Interviewer: A cysteine sits in a loop beside a hydrophobic strand at this site, on a CN hydrolase domain-containing protein from Eumetazoa.

The target sequence is: MKNMLKILWNTTVVISDTGNVIGKHRKNHIPRVGDFNESNYYMEGNTGHPVFATRYGKIAINICFGRHHVLNWMMFGLNGAEIVFNPSATIAAEAGSEYMWNIEARNAAITNCYFTAAINRVGYEEFPNEFTSADGKPAHKDLGLFYGSSYFCGPDGVRCPGLSRTKDGLLIGVMDLNMNRQIKDRRCYYMTQRLDMYADSLRKVLDLDYKAQVVNENDK

The starting design, a 63-residue minibinder, is: GRIPVPRLQPEDARKIRILQIEPADDDELEVTVYTKKGETITFRVSADSTGDEIAEEVVRRLR

How do they meet?

Designer: Every structure and outcome here is computed, not measured. The binder's first strand pairs with the target strand through backbone hydrogen bonds to Leu170, Ile172 and Val174, while its N-terminal loop lies alongside. Each variant is compared with the reference, the best design so far.

Interviewer: Should I worry about changing the binder's Ile16 to Gly?

Designer: Yes, binding is predicted to worsen. Ile16, just before the first strand, only grazes the target's Val174, yet with glycine the binder has no reliable placement. Added flexibility may loosen the strand's entrance.

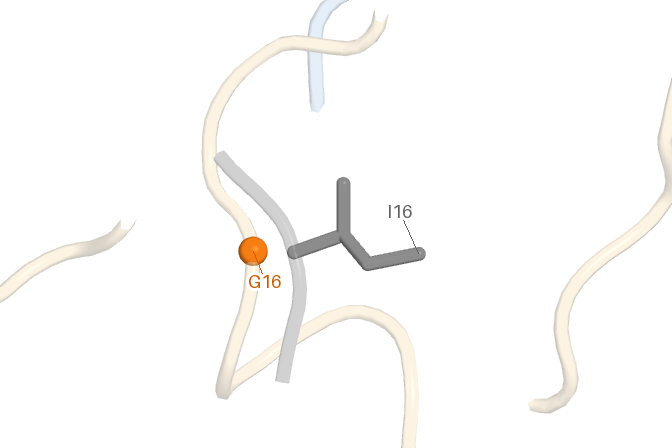
Ile16 to Gly, with no target residue near enough to draw; close-ups show old side chains gray, new ones orange and target residues blue. The close-ups each come from a single predicted structure, whose polar contacts are dashed; a bond that most other predictions lack is treated as absent in the text.

Interviewer: Is binding gained or reduced with Glu22 to Gln and Pro23 to Val?

Designer: Gained, by prediction, and this becomes the reference. Glu22 hydrogen-bonds to the backbone of the target's Ser164; Gln22 also reaches those of Lys167 and Asp168. Val23 trades proline's hydrogen bond to Lys167 for packing against both residues and a backbone bond with Asp168. Unlike proline, valine has a backbone NH, which may extend the pairing, though neither change is isolated.

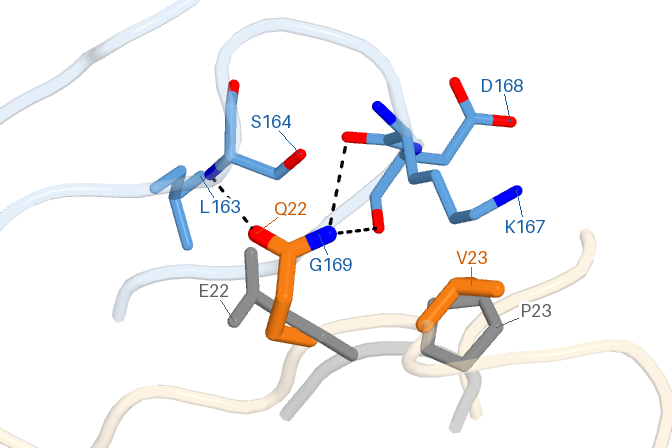
Glu22 to Gln and Pro23 to Val, with target Ser164, Lys167 and Asp168.

Interviewer: Is the variant with Ile3 to Met and Gln20 to Arg worse than the reference?

Designer: No, they're predicted to be comparable. In the N-terminal loop, Met3 keeps isoleucine's contacts with the target's Gly169 and Leu170 but not Asp168. On the strand, Arg20 preserves glutamine's hydrogen bond to the Gly162 backbone. Both seem adequate substitutes, but the reference stays.

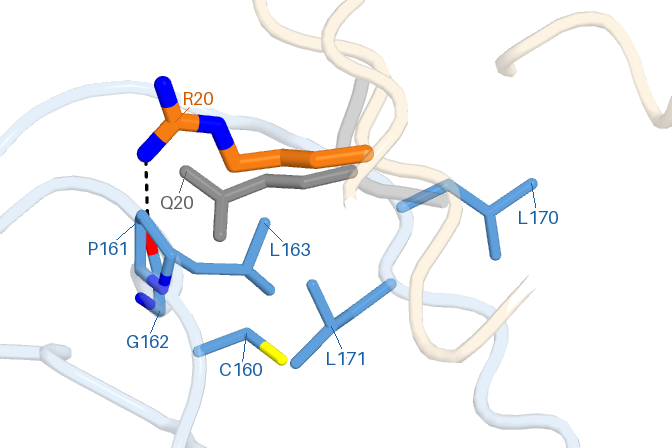
Gln20 to Arg, with target Gly162, Leu163 and Leu171.

Interviewer: Is Ile18 to Gln an upgrade or a downgrade?

Designer: A predicted upgrade, and the new reference. Ile18 rests against the target's Cys160. Glutamine keeps that contact, adds Leu171 and hydrogen-bonds to the Pro161 backbone. Its amide probably suits the loop's exposed carbonyl, and the gain comes despite Gln22 losing its bonds to Lys167 and Asp168.

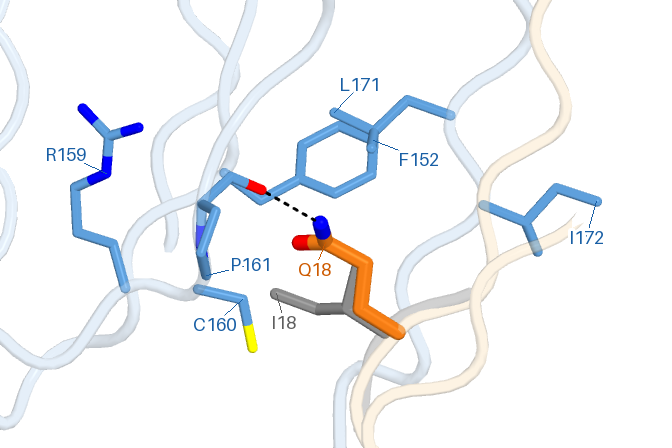
Ile18 to Gln, with target Cys160, Pro161 and Leu171.

Interviewer: What is the impact of Arg17 to Leu with Gln22 to Glu?

Designer: Predicted binding strength is about the same, so neither is kept. Like arginine, Leu17 touches the target's Cys160 and pairs with Val174 through its backbone. Glu22 retains the Ser164 backbone bond and adds one to its side chain, perhaps offsetting Gln18's lost bond to Pro161.

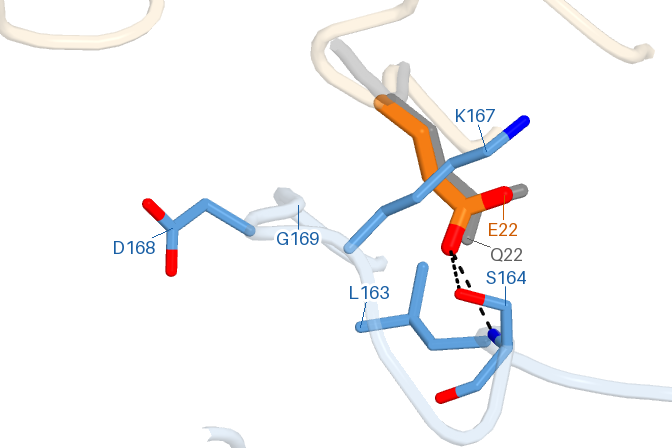
Gln22 to Glu, with target Leu163, Ser164 and Lys167.

Interviewer: Could Arg17 to Asn with Gln18 to Leu damage binding?

Designer: Yes, the prediction is worse. The shorter Asn17 no longer reaches the target's Cys160. Leu18 adds packing against Phe152, but its hydrocarbon side chain cannot hydrogen-bond to Pro161. Either loss could be responsible.

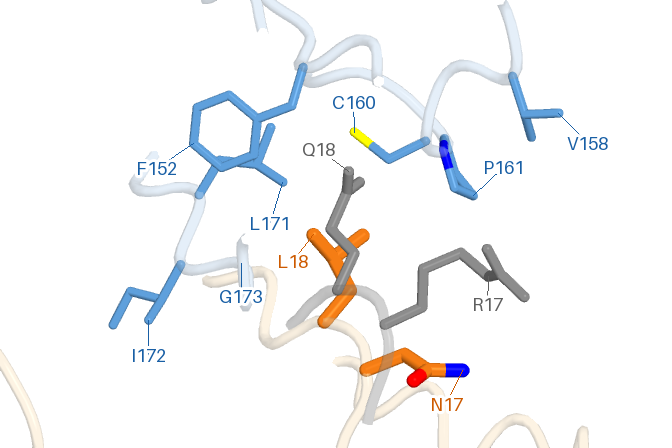
Arg17 to Asn and Gln18 to Leu, with target Phe152, Cys160 and Pro161.

Interviewer: Do Pro6 to Tyr and Val23 to Arg strengthen or weaken binding?

Designer: They weaken it greatly, in the prediction. Tyr6 adds the target's Leu170 to proline's Ile172 contact, but the binder's Ile3 and Val5 lose some packing. Arg23 gives up valine's backbone bond with Asp168 and hardly meets the target. Both the loop and the strand's end may be unsettled.

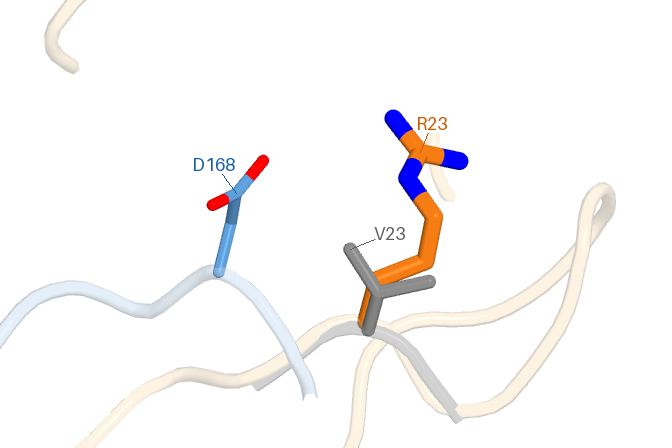
Val23 to Arg, with target Asp168.

Interviewer: Is the Ile16 to Trp variant worse than the reference?

Designer: No, predicted binding is similar, and Ile16 stays. The large ring keeps isoleucine's contact with the target's Val174 and extends to Ile172. There seems to be room for bulk here, but little reward.

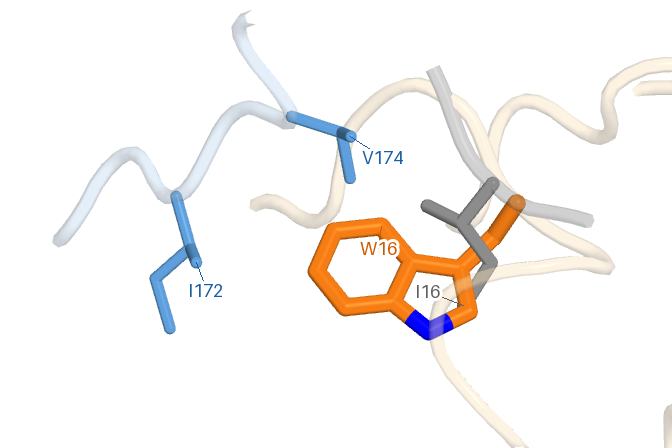
Ile16 to Trp, with target Ile172 and Val174.

Interviewer: Does Gln18 to Met count as an upgrade or a downgrade?

Designer: A large predicted downgrade. Methionine still touches the target's Cys160, but exchanges Leu171 and the Pro161 hydrogen bond for Phe152 and Arg159. The binder's Ile16, Arg17 and Tyr34 lose contacts too. Glutamine's amide may help position this whole region, which a nonpolar chain of similar length apparently cannot do.

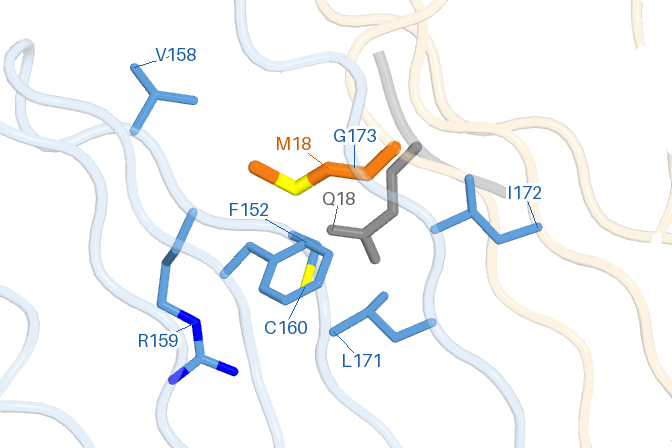
Gln18 to Met, with target Phe152, Arg159 and Cys160.

Interviewer: How do Gln20 to Arg and Ala24 to Asp affect binding strength?

Designer: It is predicted to increase, making this the reference. Arg20 keeps the target's Gly162 and Leu171 contacts but leaves Leu163. Asp24, like alanine, only skims Lys167, while Gln22 regains its bonds to the Lys167 and Asp168 backbones. A negative charge near that lysine may help, but neither change appears alone, so the credit is uncertain.

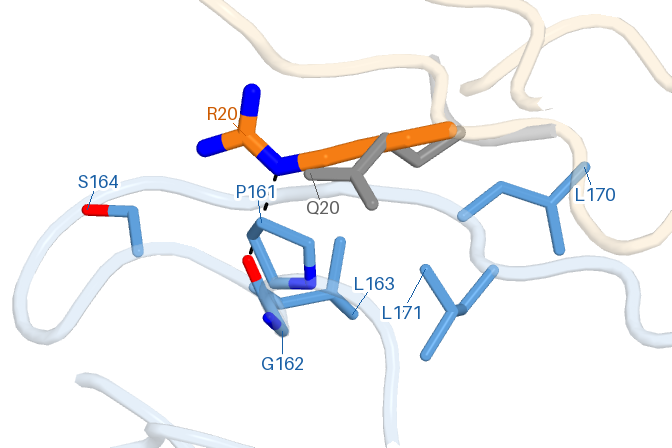
Gln20 to Arg, with target Gly162, Leu163 and Leu171.

Interviewer: I'm worried about Ile3 to Ala with Val23 to Leu. Should I be?

Designer: Yes, predicted binding is far worse. Ala3 loses isoleucine's hold on the target's Asp168, Gly169 and Leu170. Leu23 lacks valine's backbone bond with Asp168, and the salt bridge from the binder's Asp27 to Lys167 disappears. Alanine may be too small, and leucine favors strands less than valine does.

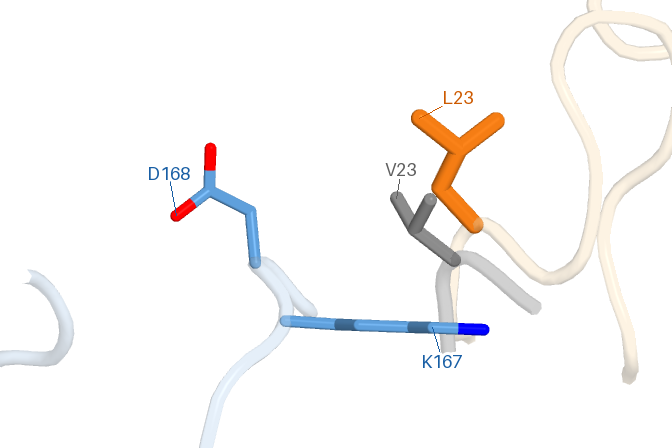
Val23 to Leu, with target Lys167 and Asp168.

Interviewer: Is binding gained or reduced with Val5 to Pro?

Designer: Reduced, according to the prediction. Val5 lies against the target's Leu170, which proline scarcely reaches. The binder's Ile3 and Gln22 also lose contact with Asp168, suggesting that proline's constrained backbone shifts the N-terminal loop.

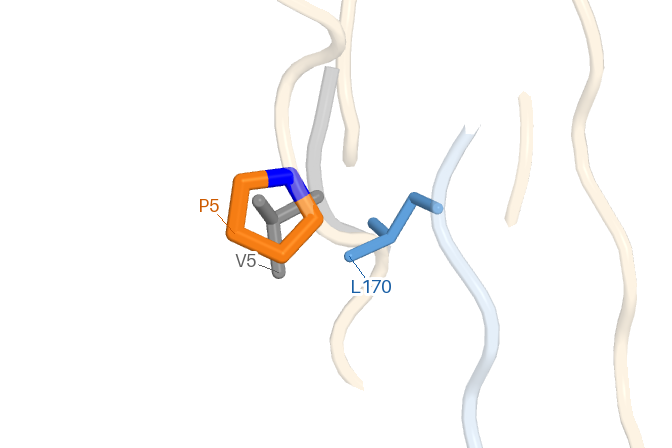
Val5 to Pro, with target Leu170.

Interviewer: Is the variant with Ile3 to Asn and Pro6 to Met worse than the reference?

Designer: Yes, far worse by prediction. Polar Asn3 makes no lasting contact where isoleucine covers the target's Gly169 and Leu170. Met6 loses most of proline's contact with Ile172, and the binder's Val5 leaves Leu170. The loop appears to peel away, through either change or both.

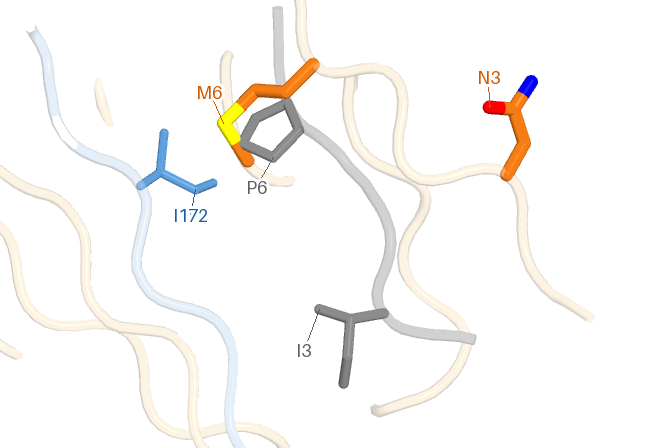
Ile3 to Asn and Pro6 to Met, with target Ile172 and the old binder laid onto the new pose.

Interviewer: Upgrade or downgrade for Gln18 to Arg with Gln22 to Met?

Designer: A steep predicted downgrade. The glutamines hydrogen-bond to the target's backbone at Pro161 and around Ser164, and without them no dependable pose emerges. Arginine may be too long, and methionine lacks an amide, but there are no contacts to confirm either idea.

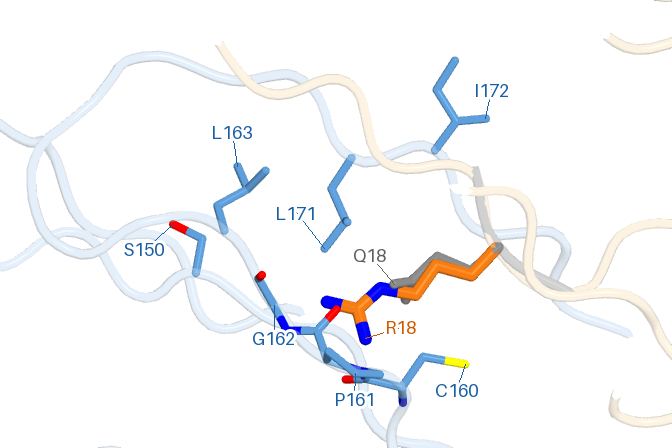
Gln18 to Arg, laid onto the earlier design's pose, with target Cys160, Pro161 and Leu171.

Interviewer: What do Ile3 to Gly and Leu19 to Arg do to binding strength?

Designer: It is predicted to fall sharply, and the binder's placement becomes uncertain. Glycine removes the side chain covering the target's Leu170, while arginine puts a charge where Leu19 meets Ile172, mid-strand. Both plausibly spoil hydrophobic packing.

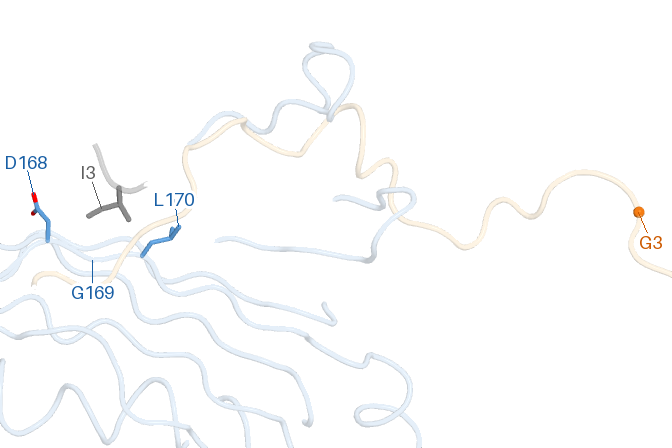
Ile3 to Gly, laid onto the earlier design's pose, with target Asp168, Gly169 and Leu170.

Interviewer: Might Ile3 to Lys with Ile16 to Trp wreck binding?

Designer: Yes, the prediction is much worse. Trp16 again covers the target's Ile172 and Val174, but Lys3 keeps none of isoleucine's steady contacts. Since tryptophan alone is neutral on an earlier reference, lysine is the likelier cause, its charge a poor match for Leu170.

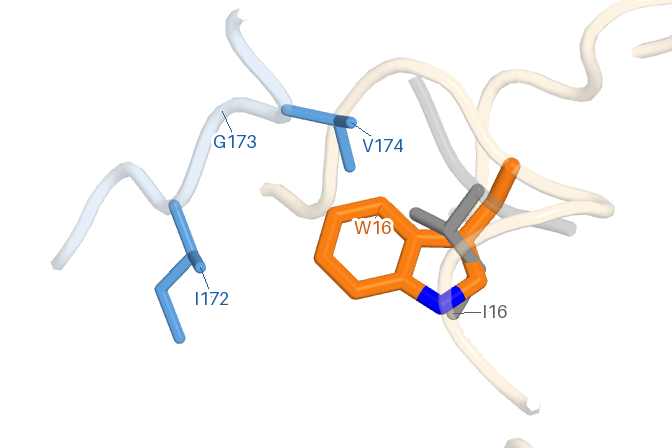
Ile16 to Trp, with target Ile172 and Val174.

Interviewer: Which design comes out best?

Designer: The one carrying Gln18, Arg20, Gln22, Val23 and Asp24. It is predicted to bind far better than the start, with a confidently modelled interface.

Its sequence is: GRIPVPRLQPEDARKIRQLRIQVDDDDELEVTVYTKKGETITFRVSADSTGDEIAEEVVRRLR

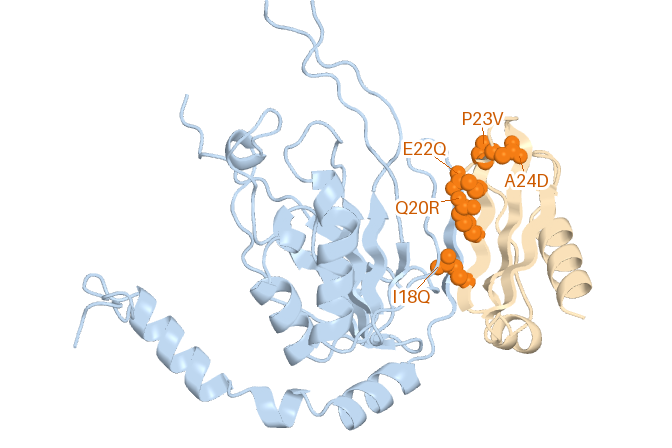
The final complex, target pale blue and binder pale orange, with side chains that differ from the start as orange spheres.

Interviewer: So what does this target want from a binder?

Designer: The predictions favor a strand whose backbone at positions 17, 19, 21 and 23 pairs with the target's Val174, Ile172, Leu170 and Asp168. Hydrophobic side chains cover the target strand: the binder's Ile3, Val5 and Ile21 on Leu170, Pro6 and Leu19 on Ile172, and isoleucine or tryptophan at 16 on Val174.

Toward the target's loop, they favor side chains that hydrogen-bond to backbone: glutamine at 18, arginine or glutamine at 20, and glutamine at 22, where glutamate also seems tolerated. Salt bridges, from the binder's Arg17 to Asp156 and Asp27 to Lys167, flank the site.

They disfavor glycine at 16, proline at 5 and nonpolar replacements for Gln18. Small or polar residues at 3, and replacements for Pro6, Leu19 or Val23, also look best avoided, though that evidence comes from paired changes.